Designing a nanobody against a Flavobacterium PepSY-like protein

The target is a beta-lactamase-inhibitor-like PepSY-like domain-containing protein from Flavobacterium.

Target sequence: MKKKNLLLAILFSLTLSVGATTYESTVLPVIEGKQEKEYRKIDVSQVPADVLKSISAKYAGYSLTEAFVSEDAEYKVALLKEGNKVTAFYKATGEFIKEA

Starting nanobody, numbered sequentially along the chain: QVQLQESGGGLVQPGGSLRLSCAASGFTFRDYWMYWVRQAPEKGLEWVSTIIAGTGSTYYKDSVKGRFTVSRDNAKNTLYLQMNSLKPEDAAQYYCAKDDGDESTRVEGLDSRGQGTQVTVSS

This is the structural model for those sequences.
């Protein structure tokens, strides 16, 4: 029986350069029923107005501290109120997806 | 594996100042949000301040705004809390705490924190 298990050989790496960011992303293997979507950080000012409106309606009093977007325009936001952190997900249209 | 060690507490008169430090190890410090929380006698754990990763934006409980300043030195893996104009109601055991990433987290669920350092304010 030969081992070609080089599965350990699947290295997922992100190469970053400080000050000028260059990414080369290696996608993780897709496991049925579990799929982790990649998000890139954006400035909170880049969050669509419809998403901001939905956040304000659902999370009154929270500050939007960080935001991220996926390739298919889904938004991940980190919200903070009195030390309590919420991570929430929205479609670009403002539709709530889930809270993490 | 994660280790946090607070220091810098002590006895001070009202109006005085203290600077707390939190030495961190066992994780990539610059990638995590960090918190200061405190616990006074007969009270539960109370949030004081948060500093996020990346931009380093800071957030404070209303009662300490303008008196306390949180900061971090990523090269030294150290979190700081400068406390000025201290009041008797600030007396507490102070803890630093590490956030656990992308999940929602309540203050009471911050399990990664040090042993704390005591701040006592009396004349």
């Amino acid at each position: 029986m030969k081992k070609k298990n080089l599965l350990l050989a699947i290295l997922f790496s992100l190469t970053l350069s400080v000050g000028a960011t260059t990414y080369e992303s290696t996608v993780l293997p897709v496991i049925e029923g579990k799929q982790e979507k990649e998000y890139r950080k954006i400035d909170v000012s880049q969050v669509p107005a419809d998403v901001l409106k939905s956040i304000s309606a659902k999370y009154a009093g929270y500050s939007l501290t960080e935001a991220f977007v996926s390739e298919d325009a889904e938004y991940k936001v980190a919200l903070l109120k009195e030390g309590n952190k919420v991570t929430a997900f929205y479609k670009a249209t403002g539709e709530f997806i889930k809270e993490a | 594996q994660v280790q946090l060690q607070e220091s810098g507490g002590g006895l001070v008169q009202p109006g005085g100042s203290l600077r707390l430090s939190c030495a961190a190890s066992g994780f990539t410090f610059r990638d995590y949000w960090m918190y200061w929380v405190r616990q006074a006698p007969e009270k539960g754990l109370e949030w004081v301040s948060t500093i996020i990763a990346g931009t380093g934006s800071t957030y404070y409980k209303d009662s300490v705004k303008g008196r306390f300043t949180v900061s971090r030195d990523n090269a030294k893996n150290t979190l700081y809390l400068q406390m000025n104009s201290l009041k008797p109601e600030d007396a507490a055991q102070y803890y630093c705490a590490k956030d656990d990433g992308d999940e929602s987290t309540r203050v009471e669920g911050l399990d990664s924190r040090g042993q704390g350092t005591q701040v006592t304010v009396s004349s």

All structures here are computed, so every effect on binding is a prediction rather than a measurement.

1. The first replacement is G to K at position 101 in the binder's CDR3, where the glycine backbone hydrogen-bonds to target K85. Predicted affinity falls sharply, and the starting design remains the parent sequence. The variant has no reliable modeled pose, leaving the cause open.

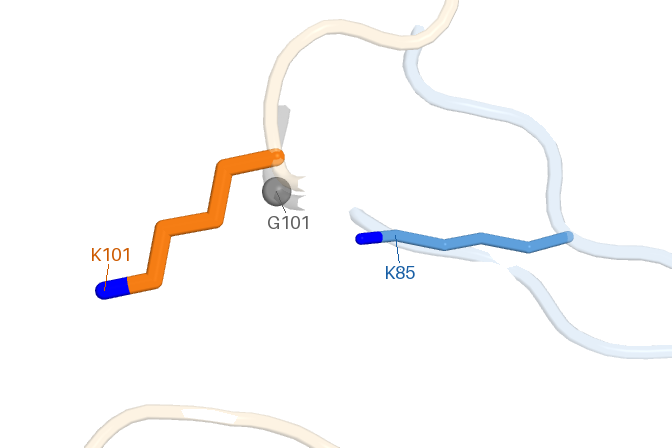
G to K at position 101, overlaid on the parent's pose, with the old residue gray, the new one orange and target K85 blue. Here and below, any dashes link polar atoms that lie close in one sampled model; the text counts only contacts that most of the models share.

2. Next comes Y to D at position 35 in CDR1, where the tyrosine grazes target G83 and K85. Predicted affinity falls. The binder cannot be placed with confidence, but a short, charged side chain may be a poor substitute for the ring's bulk.

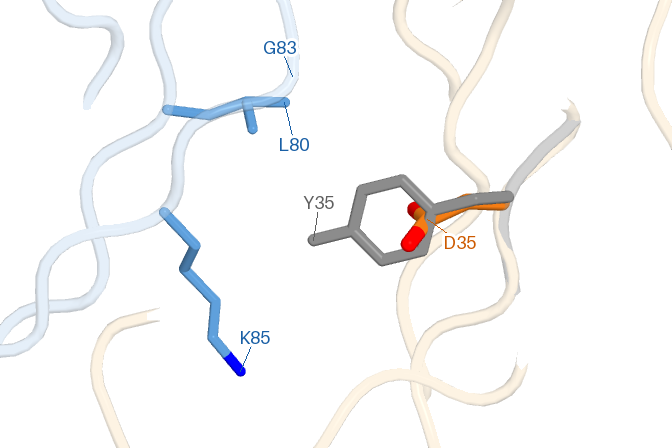
Y to D at position 35, with target L80, G83 and K85.

3. This step pairs Y to L at position 59 in CDR2 with G to S at position 101. The tyrosine rests against target T65 and L80, and the glycine backbone bonds to target K85. A large fall in predicted affinity follows. No dependable pose emerges; lost aromatic packing is plausible, though either replacement could be responsible.

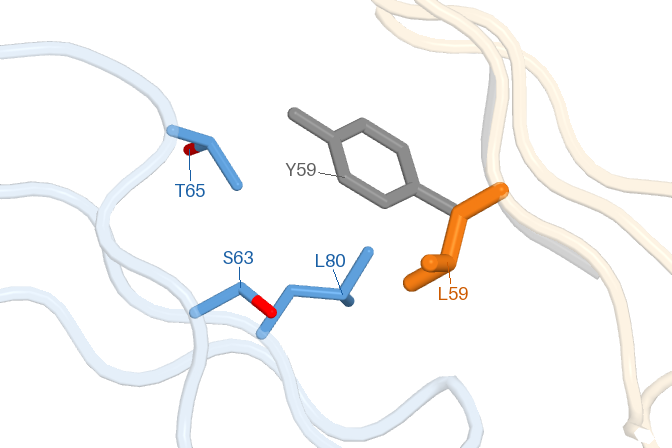
Y to L at position 59, overlaid on the parent's pose beside target S63, T65 and L80.

4. W to D at position 33 in CDR1 accompanies D to E at position 99 in CDR3. The tryptophan covers target T65, E66, A78 and K85 and hydrogen-bonds to E66, while binder D99 forms a salt bridge with target K85. Predicted affinity falls steeply. The pose is uncertain and the effects are inseparable, but trading a broad ring for an acid beside target E66 is probably costly.

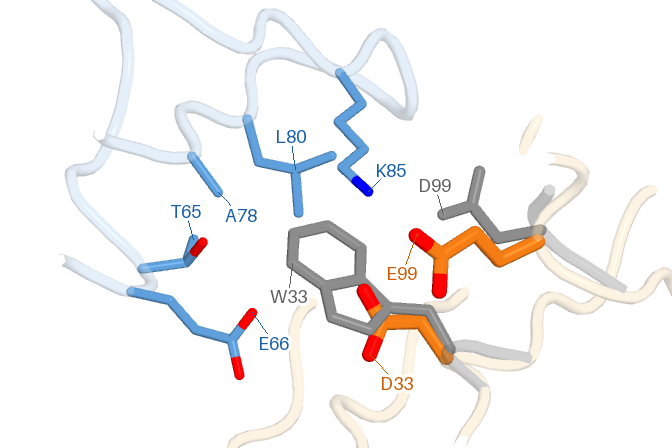
W to D at position 33 and D to E at position 99, overlaid on the parent's pose near target T65, E66 and K85.

5. G to N at position 101 replaces the glycine whose backbone bonds to target K85. Predicted affinity rises, and this variant becomes the parent sequence. The asparagine makes no persistent contact with the target, so the contacts do not explain the gain.

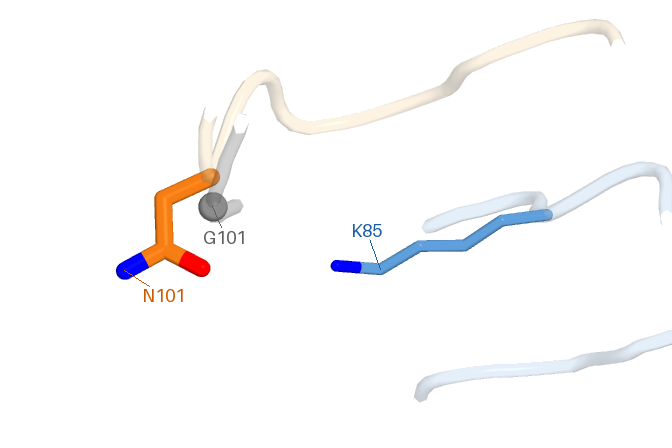
G to N at position 101, beside target K85.

6. CDR3 receives E to S at position 103 and G to D at position 109. The glutamate backbone hydrogen-bonds to target T87; the glycine has no regular target partner. Predicted affinity rises, and both replacements carry forward. The serine keeps the backbone bond and the aspartate gains no lasting contact, so the source of the benefit is unclear.

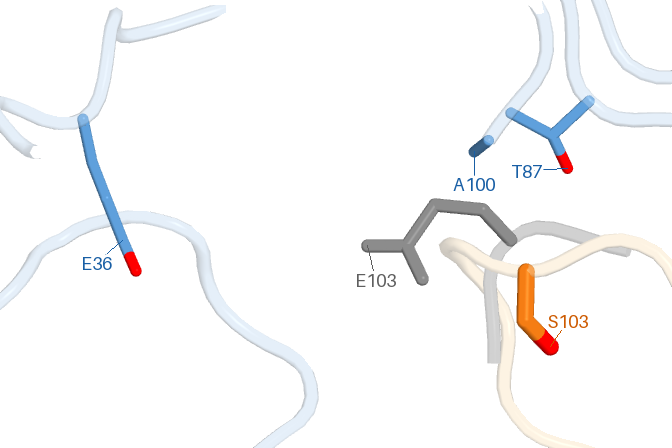
E to S at position 103, with target E36, T87 and A100.

7. Y to N at position 35 comes with V to Q at position 107 in CDR3. Both old residues lie against target G83, and the valine backbone bonds to target N84. The pair brings a steep fall in predicted affinity. With no trustworthy pose, one can only suggest that polar amides cover this target loop less well than the larger ring and nonpolar valine.

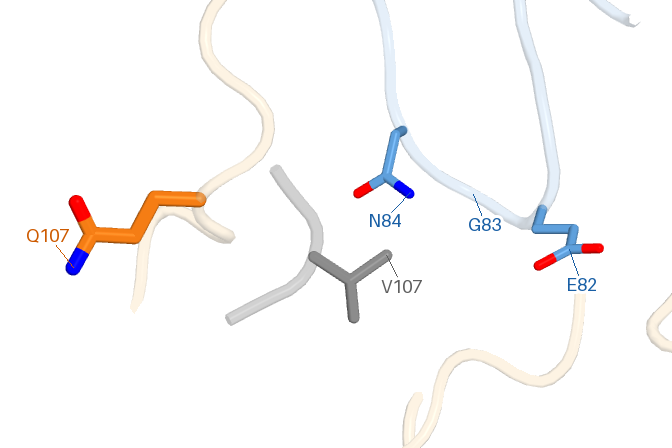
V to Q at position 107, overlaid on the parent's pose near target E82, G83 and N84.

8. The replacements are D to G at position 100 and S to K at position 104. The aspartate has a salt bridge to target K2 and a backbone bond to target K85; the serine hydrogen-bonds to the backbone of target T87 and A100. Predicted affinity holds about level, and the parent sequence stays. Those contacts disappear, and the lysine only brushes target K85. Binder W33 and D102 also lose polar contacts, but new ones may compensate, including bonds from binder Y35 to target G83 and binder D102 to target K85.

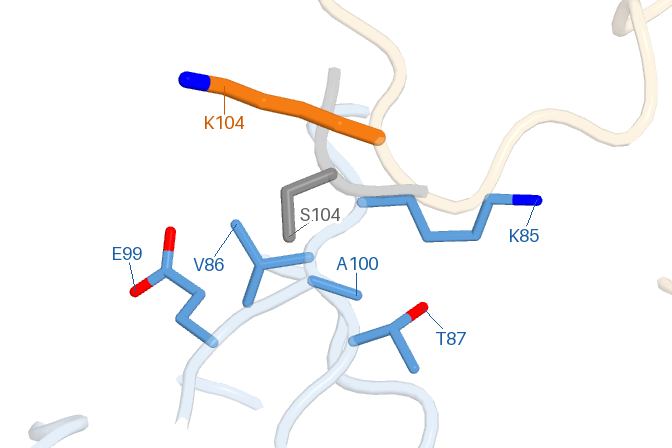
S to K at position 104, with target K85, T87 and A100.

9. I to A at position 52 in CDR2 joins T to G at position 105 in CDR3. The isoleucine leans on target E66, and the threonine shares a backbone-to-backbone hydrogen bond with target K85. Predicted affinity falls. Glycine keeps that bond, but alanine no longer reaches the target, and binder T50 loses contact with target L80. Reduced packing or a looser loop could be responsible.

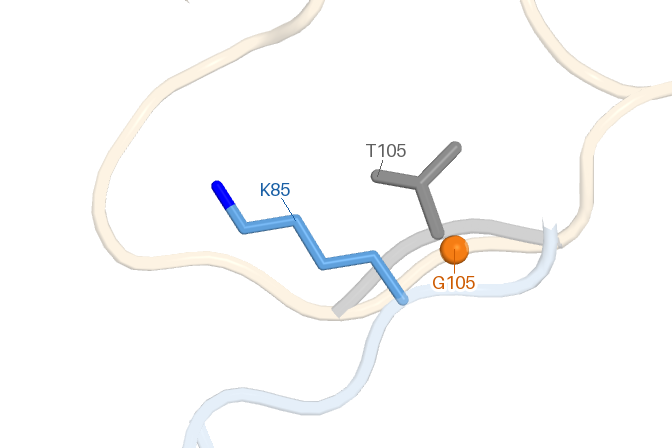
T to G at position 105, beside target K85.

10. This step makes N to K at position 101, where the asparagine backbone now bonds to target K85. Predicted affinity is essentially unchanged, so asparagine stays. The new lysine only skims target K85. Since the same residue fares badly in step 1, its effect appears to depend on the surrounding sequence.

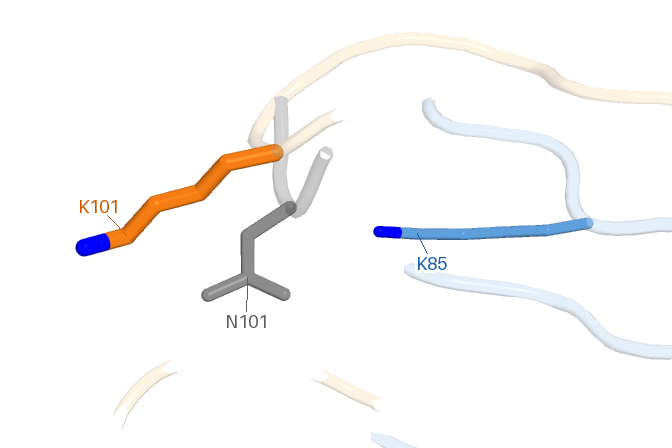
N to K at position 101, beside target K85.

11. W to H at position 33 is combined with S to E at position 104. The tryptophan spans target T65, E66, A78 and K85, and the serine bonds to the backbone of target T87 and A100. Predicted affinity falls a long way. No pose is convincing; the smaller ring may cover too little, although the glutamate could also contribute.

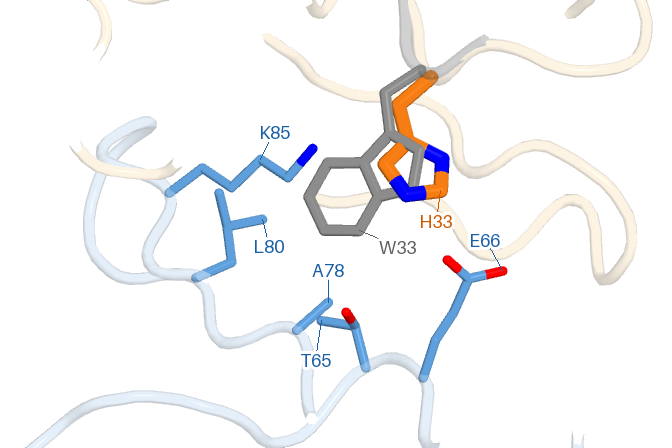
W to H at position 33, overlaid on the parent's pose near target T65, E66, A78 and K85.

12. Next are I to W at position 52, which contacts target E66, and S to A at position 103, whose backbone bonds to target T87. There is a sharp fall in predicted affinity. The complex cannot be modeled reliably. Alanine can still make backbone bonds, so crowding by tryptophan seems the likelier cause, though it is not tested alone.

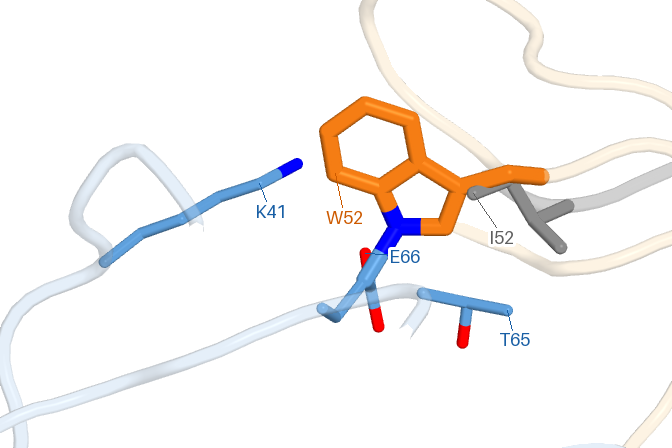
I to W at position 52, with target K41, T65 and E66.

13. A to P at position 53 in CDR2 accompanies D to E at position 100. The alanine lightly touches target K41 and E66; the aspartate bridges to target K2 and bonds through its backbone to target K85. Predicted affinity rises, and both enter the parent sequence. Proline keeps the light contacts, and glutamate keeps only the backbone bond. Binder D102 now also presses against target K76, while binder S104 loses one bond to target A100. A stiffer CDR2 or a better seated CDR3 might explain the gain.

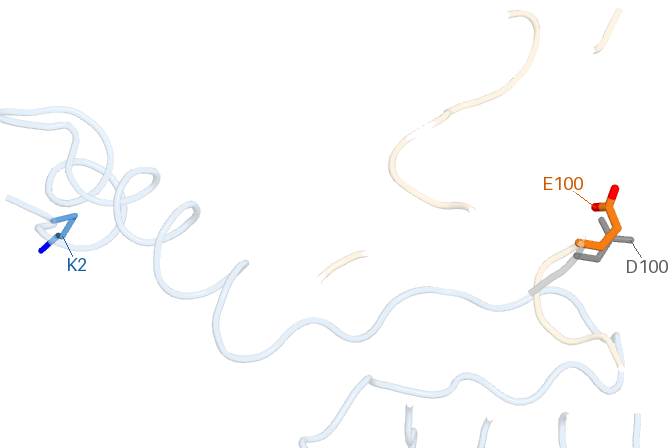
D to E at position 100, with target K2.

14. This step combines I to Y at position 52 with S to R at position 104. The isoleucine now sits against target T65 and E66, and the serine bonds to the backbone of target T87 and A100. Predicted affinity falls sharply. Tyrosine contacts target E66 and F68, and arginine meets target V86 and forms a salt bridge with target E99. However, binder W33 loses its bond to target E66 and its packing against T65 and L80, a loss that the new contacts apparently cannot repay.

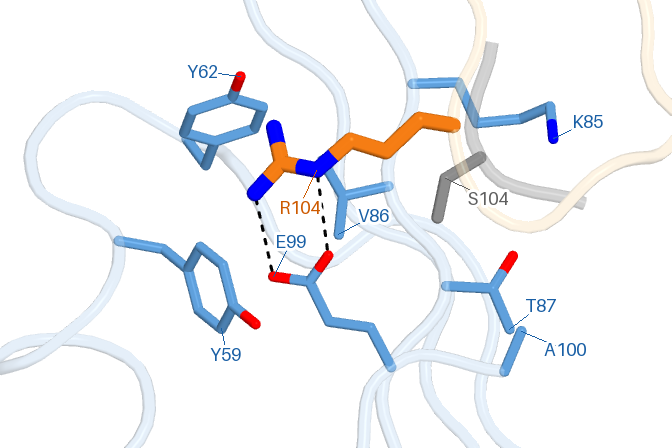
S to R at position 104, with target V86, T87, E99 and A100.

15. Y to H at position 35 is paired with I to Y at position 52. The old tyrosine rests on target G83, and the isoleucine on target T65 and E66. The fall in predicted affinity is large. Histidine makes no stable target contact, the new tyrosine lies against target E66, and binder W33 again loses its bond to that residue. This repetition suggests that a bulky ring at position 52 disturbs the tryptophan.

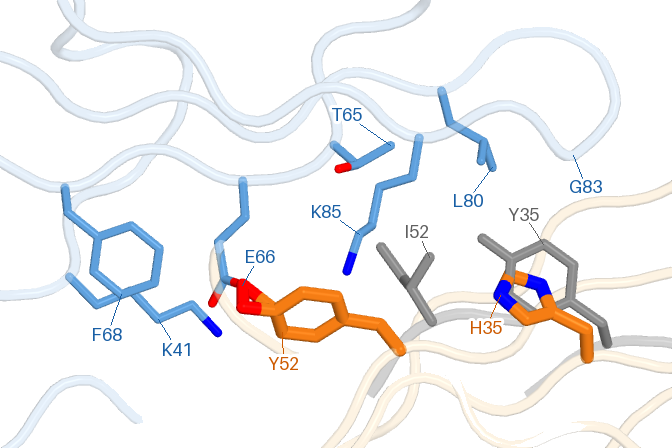
Y to H at position 35 and I to Y at position 52, with target T65, E66, F68 and G83.

16. T to G at position 105 is now tried alone, at the residue whose backbone pairs with that of target K85. Predicted affinity falls. That bond survives, and binder S103 adds a backbone-to-backbone bond with target T87, so the contacts do not account for the loss. Glycine's flexibility may make the loop costlier to order.

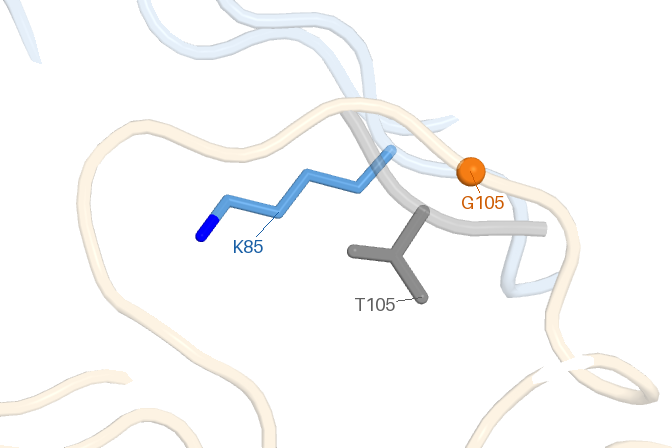
T to G at position 105, with target K85.

17. S to E at position 103 comes with T to G at position 105. The serine hydrogen-bonds to target K85 and, through its backbone, to target T87; the threonine backbone pairs with target K85. Predicted affinity falls. The backbone bonds persist, but the serine's bond to target K85 goes, as do binder D99's salt bridge to it and binder D102's packing against target K76. Glycine alone is unfavorable in step 16, so the glutamate's share is uncertain.

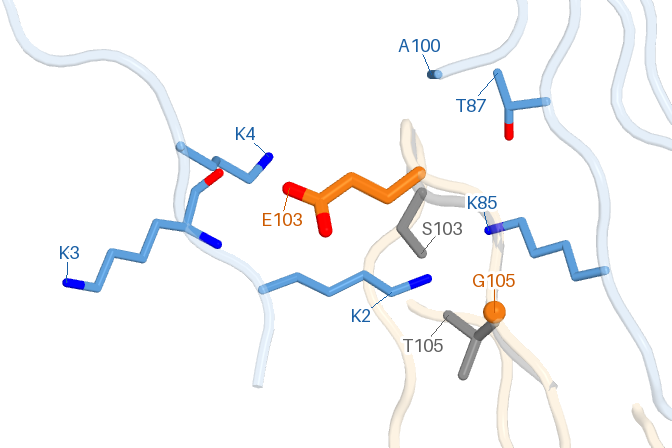
S to E at position 103 and T to G at position 105, with target K85, T87 and A100.

The best design is the one from step 13. It carries A to P at position 53, D to E at position 100, G to N at position 101, E to S at position 103 and G to D at position 109. Its predicted affinity is far above the starting design's, and its interface is modeled with moderate confidence.

Final sequence: QVQLQESGGGLVQPGGSLRLSCAASGFTFRDYWMYWVRQAPEKGLEWVSTIIPGTGSTYYKDSVKGRFTVSRDNAKNTLYLQMNSLKPEDAAQYYCAKDENDSSTRVEDLDSRGQGTQVTVSS

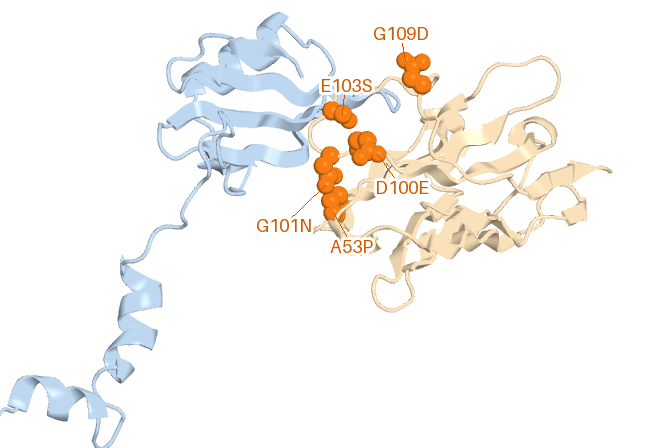
The final complex, with the target pale blue, the binder pale orange and side chains that differ from the start as orange spheres.

The predictions favor a broad aromatic residue at binder position 33, where tryptophan covers target T65, E66, A78, L80 and K85 and hydrogen-bonds to E66. Binder T50, a medium-sized aliphatic I52 and an aromatic Y59 complete that patch. Binder Y35, W47 and V107 supply aromatic and nonpolar surfaces around target G83.

In CDR3, the favored design has acids at positions 99 and 102, opposite target K85 and K76, and small hydroxyl-bearing residues at positions 103 to 105, which bond to target K85, T87 and A100, often through backbone atoms. Positions 100, 101 and 104 tolerate some variation, depending on context.

The predictions argue against aspartate at binder position 35 and glycine at 105. On the weaker evidence of paired replacements, they also disfavor large rings at position 52 and smaller substitutes for the tryptophan at 33.